# Designing a minibinder against a DUF3168 domain-containing protein

Our target was a DUF3168 domain-containing protein from Chloroflexota.

Target sequence: MTAFEDALEALAALDVAGVAHSFGMEALPGPVDPALLPALTIQLADPRDRLFPQSSGGFDVLPFEGGPARYSVSVRHHLLVAVAGMAANPQPKLAQLIDAYFAALEADPMLGGALALPARVQVEIGEIRQGIGRFVGAVFRHVWALEVE

Starting binder: HTYQELRKNQYKFVVAAVRLLVVIIKLARKAQREGVTEEDLKELEKAIEDFEKAAEEYEKSGGEADNVKDEMDEPLRKLEELLNR

Backbone model:
């Protein structure tokens, strides 16, 4: 078990007011059923993308510099609010859920103590493809600082 | 492969890659403290090579190779044994 795995578990367990279902990596749905919305799903890096930048080796602190060794990982957390084209006006609900998401992170900024620093998170609103489904929602792009134990 | 199956394979791959990074860091610290034998270096290099071959197969398959966990976990176990030696 790495700190990364602990952080993934804590992210899946994040308690966001107004979210009906939060899916972890092991309980992944196929296509997300609209009856399960609003939903959170975790999206890891595409297998053809580099998990770590080559120039940095994925470290914030090199292993031989005497401090705790740290590594950085990028993770996406998708908030799916409505099926694209089926909601009359999803924007007020989306704004409310984004506020609730950051309130949940503020209450648990280290993801149950798995992170070495508070998560750096950027939000991008838009259409999200999940399998064959298209959804209105938000992508929360996390960069995590993790320590080697 | 269904979308769900591909995501499970992606999860396995990413977790294995992070575990490899962590074990390599621990081995580097151990080597700095205690030194490393030539035999341990050969074992380290072989395990990294085996992991990289498995990762390349996974990438060439577009994430469809289902044995990715087993093929990556075996070299990881060898590296963990080396760490505890």
């Amino acid at each position: 078990m790495t700190a990364f795995e602990d952080a993934l578990e804590a992210l899946a367990a994040l308690d966001v007011a107004g979210v009906a279902h939060s899916f972890g990596m092991e309980a992944l749905p196929g296509p997300v059923d609209p009856a399960l919305l609003p939903a959170l799903t975790i999206q890891l890096a595409d297998p053809r993308d580099r998990l770590f930048p080559q120039s940095s080796g994925g470290f914030d602190v090199l292993p031989f510099e005497g401090g705790p060794a740290r590594y950085s990982v990028s993770v996406r957390h998708h908030l799916l609010v409505a099926v694209a084209g089926m909601a009359a006006n999803p924007q007020p609900k989306l704004a409310q859920l984004i506020d609730a998401y950051f309130a949940a992170l503020e209450a648990d900024p280290m993801l149950g103590g798995a992170l070495a620093l508070p998560a750096r998170v950027q939000v991008e609103i838009g259409e999200i493809r999940q399998g064959i489904g298209r959804f209105v929602g938000a992508v929360f792009r996390h960069v995590w600082a993790l320590e080697v134990e | 492969h269904t979308y769900q199956e591909l995501r499970k394979n992606q999860y396995k791959f990413v977790v294995a890659a992070v575990r490899l990074l962590v074990v390599i860091i621990k081995l580097a610290r151990k080597a700095q403290r205690e030194g490393v034998t030539e035999e341990d270096l050969k074992e380290l290099e072989k395990a990294i090579e085996d992991f990289e071959k498995a990762a390349e197969e996974y990438e060439k398959s577009g994430g469809e190779a289902d044995n990715v966990k087993d093929e990556m976990d075996e070299p990881l176990r060898k590296l963990e044994e080396l760490l505890n030696r």

All structures here came from a model, and every effect on binding was predicted from them rather than measured.

## Along the first helix

We began with Y3T and V22A, toward opposite ends of the binder's first helix. Y3 had hydrogen-bonded to target Q130 and rested against G131, while V22 touched target T2, Y71 and V148. The prediction was a loss in affinity relative to the starting design, which remained the parent. The threonine met only target G30, and the alanine hardly reached target V148. Both side chains were probably too short to replace the lost contacts.

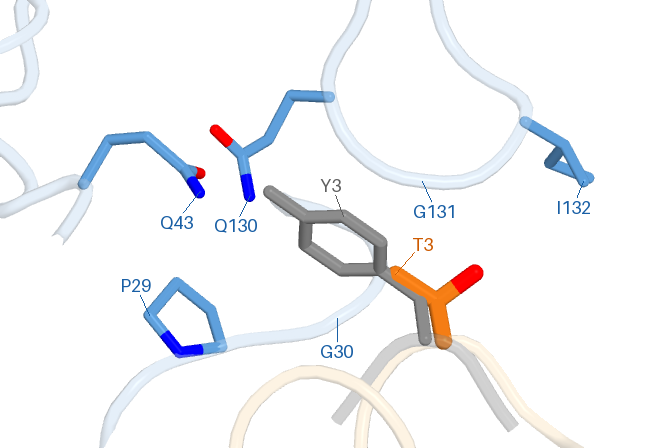
Y3T near target G30, Q130 and G131, with the old side chain gray, the new one orange and target residues blue. Each close-up shows one of several predicted models, with close polar atoms joined by dashes; the discussion ignores those that don't recur across predictions.

Next came Q10M with V18L. Q10 had hydrogen-bonded to target Q43 and the backbone of L44 and A45, and V18 lay against target F4 and Y71. The computed interface was likely far worse than the parent's. The model found no reliable placement for this mutant, so we had no new contacts to read. Methionine cannot reproduce an amide's hydrogen bonds, a plausible cause, though the leucine may have contributed.

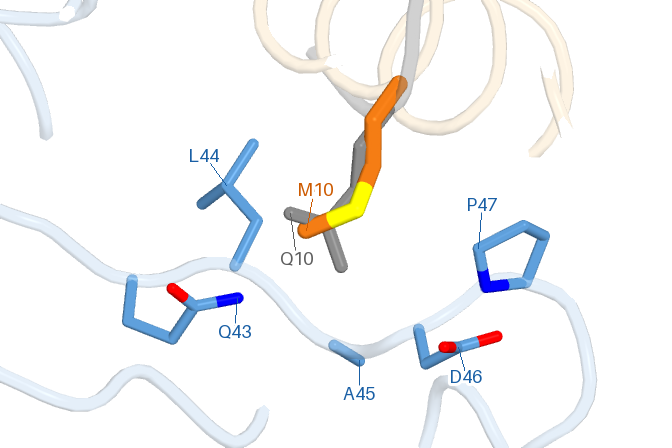
Q10M beside the target stretch from Q43 to P47.

Another mutant combined V15L, R29L and, on the second helix, E59W. V15 had leaned on target E5, R29 had grazed target F64, A69, V148 and E149, and E59 had just reached target P47. The model's call was worse binding. The tryptophan spread over target D46, P47 and R48, and binder L15 added target F4, but binder V22 came away from target T2 and V148. The added surface apparently did not compensate for changes along the first helix.

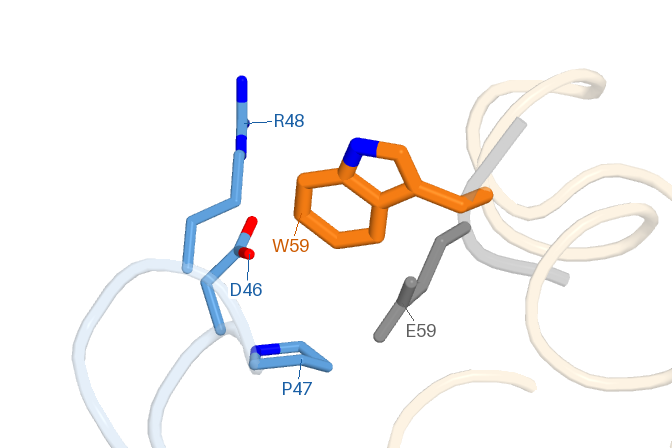
E59W with target D46, P47 and R48.

Then we had Y11F, I25F and A28L. Y11 had touched target M25, I25 had touched target V148, and A28 had no steady partner. The predicted bond with the target was about as strong as the parent's, and the parent stayed. In a shifted pose, binder F11 added target I42 and L44, F25 covered the target loop around F59 and L62, and L28 met target P63. Losses elsewhere, including the salt bridge from binder R19 to target E5, may have cancelled those gains.

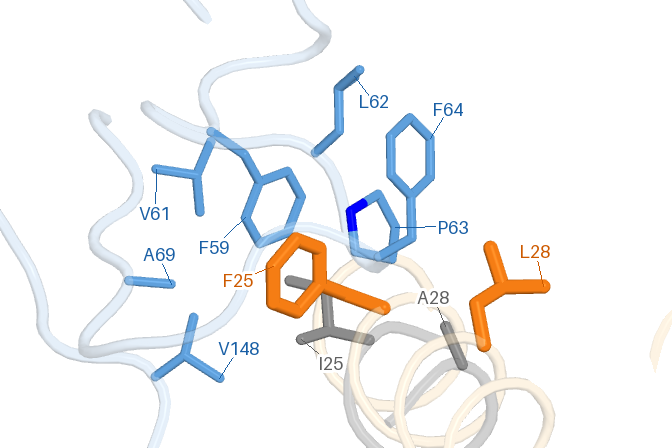
I25F and A28L among target F59, V61, L62, P63 and V148.

V15L returned alongside F13H and R29I. Binder F13 had no lasting contact, V15 sat against target E5, and R29 skimmed the target around F64. In the prediction, this looked like a worse binder than the parent. The histidine found no partner, the leucine stayed on target E5, and the isoleucine met target F64. Binder V22 again lost target T2 and V148, suggesting that leucine at 15 or removal of R29 disturbed the helix's seating.

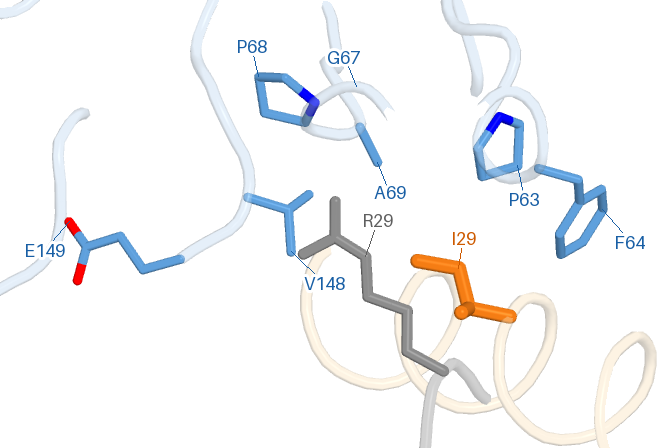
R29I near target P63, F64, A69 and V148.

## Target E5 and the surrounding loops

The next substitutions were R7S, R19N and A28E. R7 had lain on target L28 and hydrogen-bonded to the backbone of target I42, R19 had paired with target E5, and A28 was free. In this model, they appeared to leave the binder worse at binding. All three new side chains made only glancing contact, the pose moved, and binder Y3 and Q4 lost their hydrogen bonds. Several attachments seem to have gone with nothing to replace them.

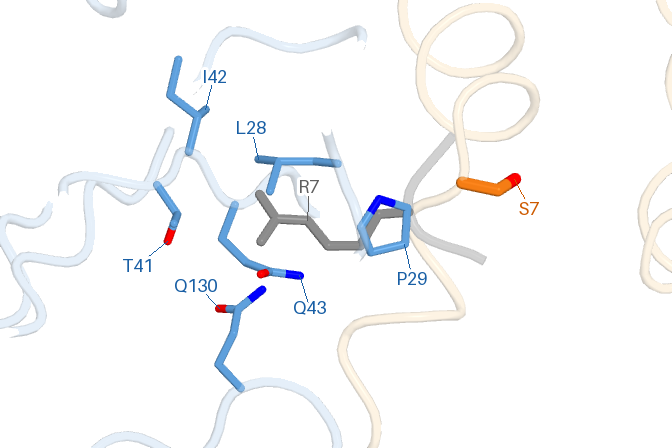
R7S near target L28, P29, I42 and Q43.

R19M and A28Q revisited two of those binder positions, the arginine paired with target E5 and the unengaged alanine. We saw a predicted gain in affinity, and this mutant became the parent. The glutamine lay against target F64 and hydrogen-bonded to its backbone, while the methionine only brushed target T2. A shift in pose brought binder F13 onto target F59, and binder V14 and A17 onto target P47. The new loop contact may have helped, but neither substitution was tested alone.

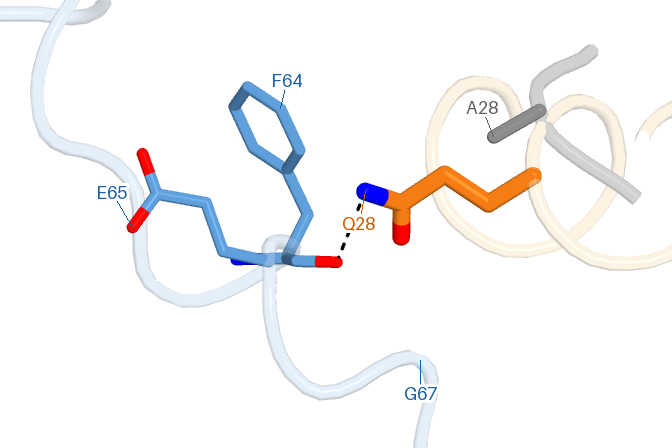
A28Q beside target F64, E65 and G67.

On that parent came V15T and M19R. V15 had rested on target E5, and M19 had scarcely met target T2. The modelled interface was likely far worse than the parent's. Threonine kept the contact with target E5 and arginine restored the salt bridge, but binder F13 and A55 lost target F59, and binder I25 lost target Y71. A hydroxyl in place of a methyl can be costly to bury, which offered one possible explanation.

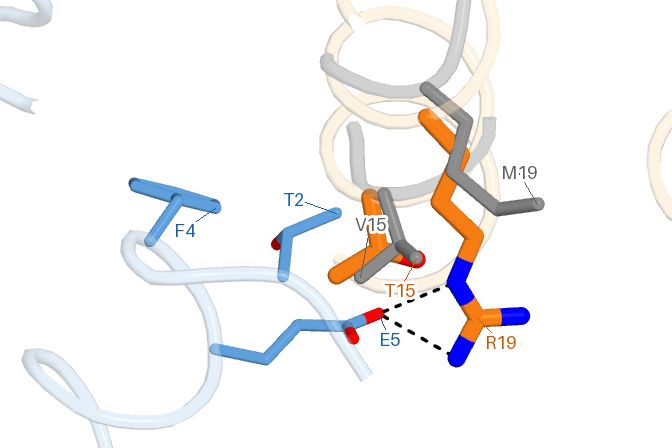
V15T and M19R with target T2, F4 and E5.

M19R was then combined with E71Q and M72I on the third helix. Binder M19 had only grazed target T2, and neither E71 nor M72 had held a steady contact. The call was far better predicted binding, making this the new parent. The pose shifted, and binder Q71 lay along target R50 and hydrogen-bonded to the backbone of L51 and F52. Binder I72 also met target F52, and R19 paired with target E5 again.

Recruiting the third helix probably drove the gain, with an amide suited to exposed backbone and a branched hydrocarbon suited to an aromatic ring. Since M19R appeared in both mutants, V15T also became the likelier cause of the preceding loss.

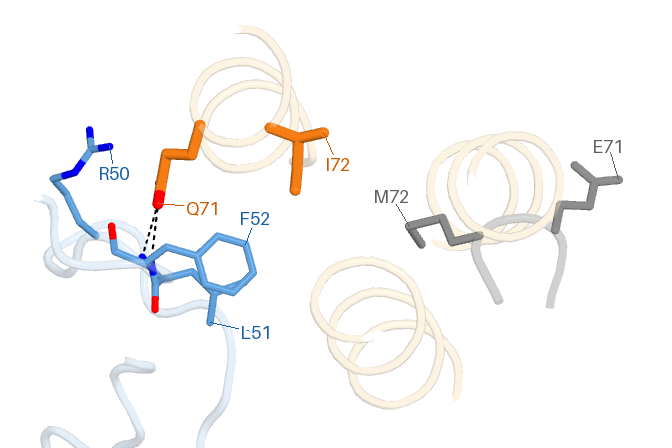
E71Q and M72I beside target R50, L51 and F52, with the old binder laid onto the new pose.

## The aromatic patch around target F52 and Y71

We moved on to R7N, V18F and Q71D. R7 had held target L28 and I42, V18 sat among target F4, F52 and Y71, and binder Q71 bonded to the target's loop backbone. The bond with the target was predicted to be far weaker than the parent's. The aspartate formed a salt bridge with target R50 but gave up the backbone hydrogen bonds, and the asparagine lost target I42. The phenylalanine added target T2 and L146, yet its bulk may have unseated neighboring residues.

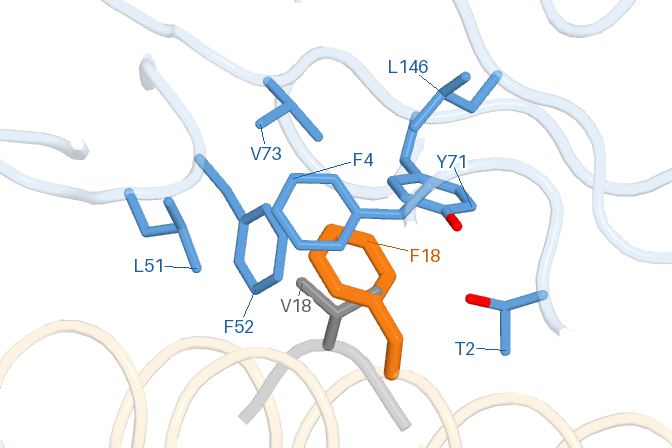
V18F among target F4, F52, Y71 and L146.

R7Q, V18L and I25V followed. R7 had engaged target L28 and I42, V18 the aromatic patch, and I25 target F59, Y71 and V148. As modelled, this looked like a far worse binder than the parent. The leucine added target V73, but the glutamine lost target I42, the valine lost target Y71, and binder Q10 lost its bond to target Q43. Every enlargement of binder V18 had accompanied a large loss, suggesting a site sized for valine, although other substitutions always came along.

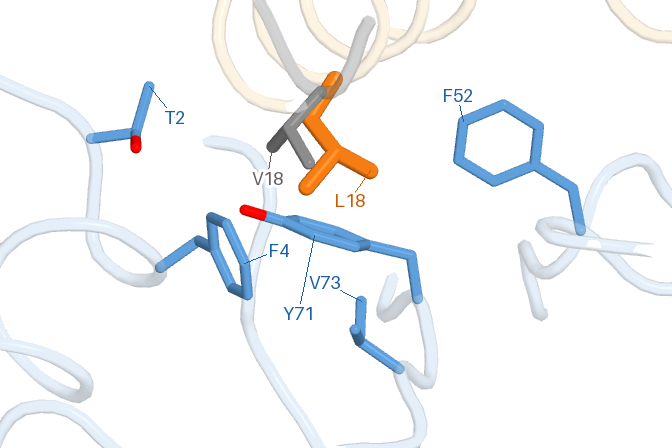
V18L with target F4, F52, Y71 and V73.

The next pair was L21E and I25S. L21 had covered target F52 and Y71, and I25 had covered target F59, Y71 and V148. In the model, the pair appeared to weaken binding. The glutamate kept only target F52, and the serine hardly reached target V148. Charged or small polar side chains presumably made poor partners for this greasy surface.

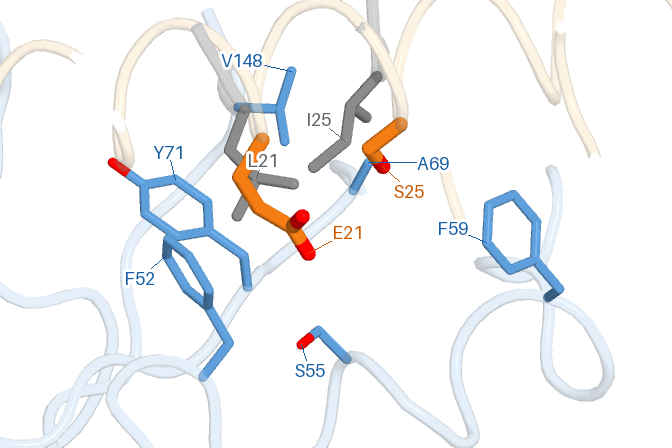
L21E and I25S near target F52, F59, Y71 and V148.

Then came L21V, V22Y and Q71Y. Binder L21 and V22 had both touched target Y71, with L21 also on F52, while binder Q71 held the target loop from R50 to F52. The result was a large predicted loss in affinity. The valine kept its partners and binder Y22 moved to target V148, but the tyrosine at binder position 71 found no steady contact. The pose shifted, and binder Q10 lost target L44. Losing backbone hydrogen bonds at two sites probably mattered.

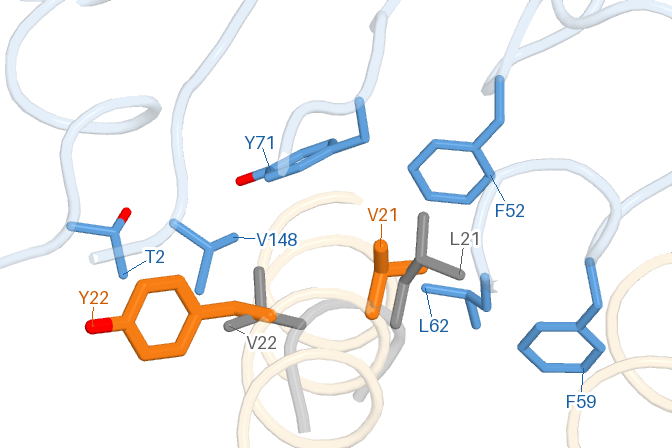
L21V and V22Y among target F52, F59, Y71 and V148.

## The ends and middle of the first helix

Another mutant carried R7N, I25L and R29H. R7 had bonded to target I42, I25 lay on target F59, Y71 and V148, and R29 had bonded to the backbone of target G67 beside P68 and A69. Its computed interface was likely about equal to that of the parent, which was kept. The leucine preserved the same partners, the asparagine bonded to the backbone of target E26, and the histidine touched target V61. Both arginines thus seemed replaceable, pointing to V18F or Q71D as the trouble in the earlier R7N mutant.

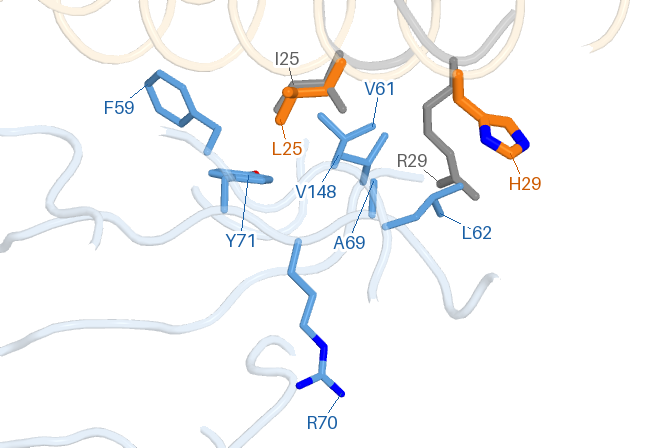
I25L and R29H with target F59, V61, A69, Y71 and V148.

We then had Q4I and V15H, where Q4 had rested on target P29 and V15 on target E5. The predicted verdict was worse binding. The isoleucine added target G30 and the histidine added target F4, while binder Y11 traded target L8 for L44. These contacts did not explain the loss, though every replacement of V15 had come with a decline.

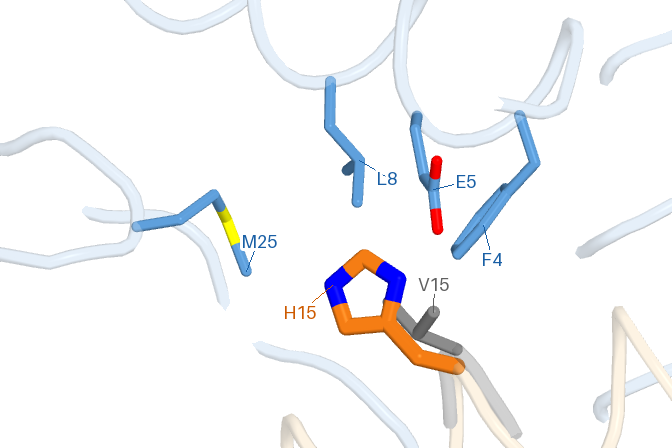
V15H near target F4, E5, L8 and M25.

Y3L came paired with V14W. Y3 had covered target G30, Q130 and G131, and V14 had nestled among target F4, L44 and L51. In this model, the binder appeared far worse at binding. The leucine kept only target G30, and the tryptophan exchanged target F4 for A45. Binder Q10 lost its hydrogen bonds to target Q43 and L44, so the large ring may have wedged the helix away.

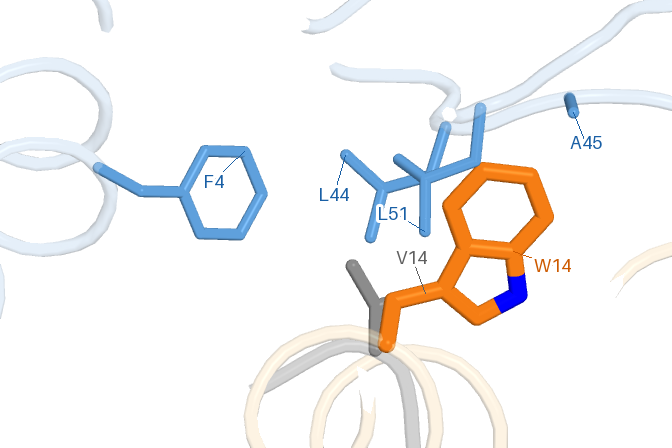
V14W among target F4, L44, A45 and L51.

## The whole interface

The best design carried A28Q, E71Q and M72I, with position 19 back at arginine. It was predicted to bind far better than the start, with a confidently modelled interface, although binder Q28 was no longer among its steady contacts.

Final binder: HTYQELRKNQYKFVVAAVRLLVVIIKLQRKAQREGVTEEDLKELEKAIEDFEKAAEEYEKSGGEADNVKDQIDEPLRKLEELLNR

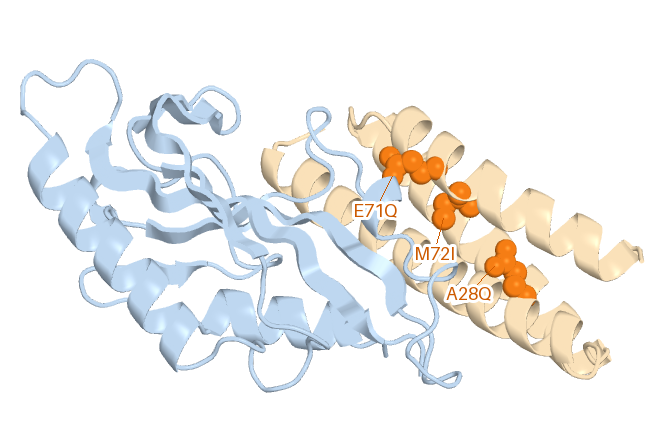
The final complex, with the target pale blue, the binder pale orange and side chains that differ from the start as orange spheres.

So what did this target want? The predictions favored a first helix with compact valines at 14, 15, 18 and 22, leucine at 21, and a sizeable hydrophobic residue at 25, together covering the target surface around F4, L44, F52, F59 and Y71. They favored glutamines at binder positions 10 and 71 for hydrogen bonds to the target's backbone, supported by isoleucine at 72 and tyrosine at 3. The binder's arginines at 7, 19 and 29 seemed more negotiable.

Because substitutions always came in groups, these preferences remained inferences. The predictions argued against extra bulk at binder positions 14 and 18, replacing V15, polar residues at 21 and 25, and trading the backbone hydrogen bonds of Q71 for a salt bridge.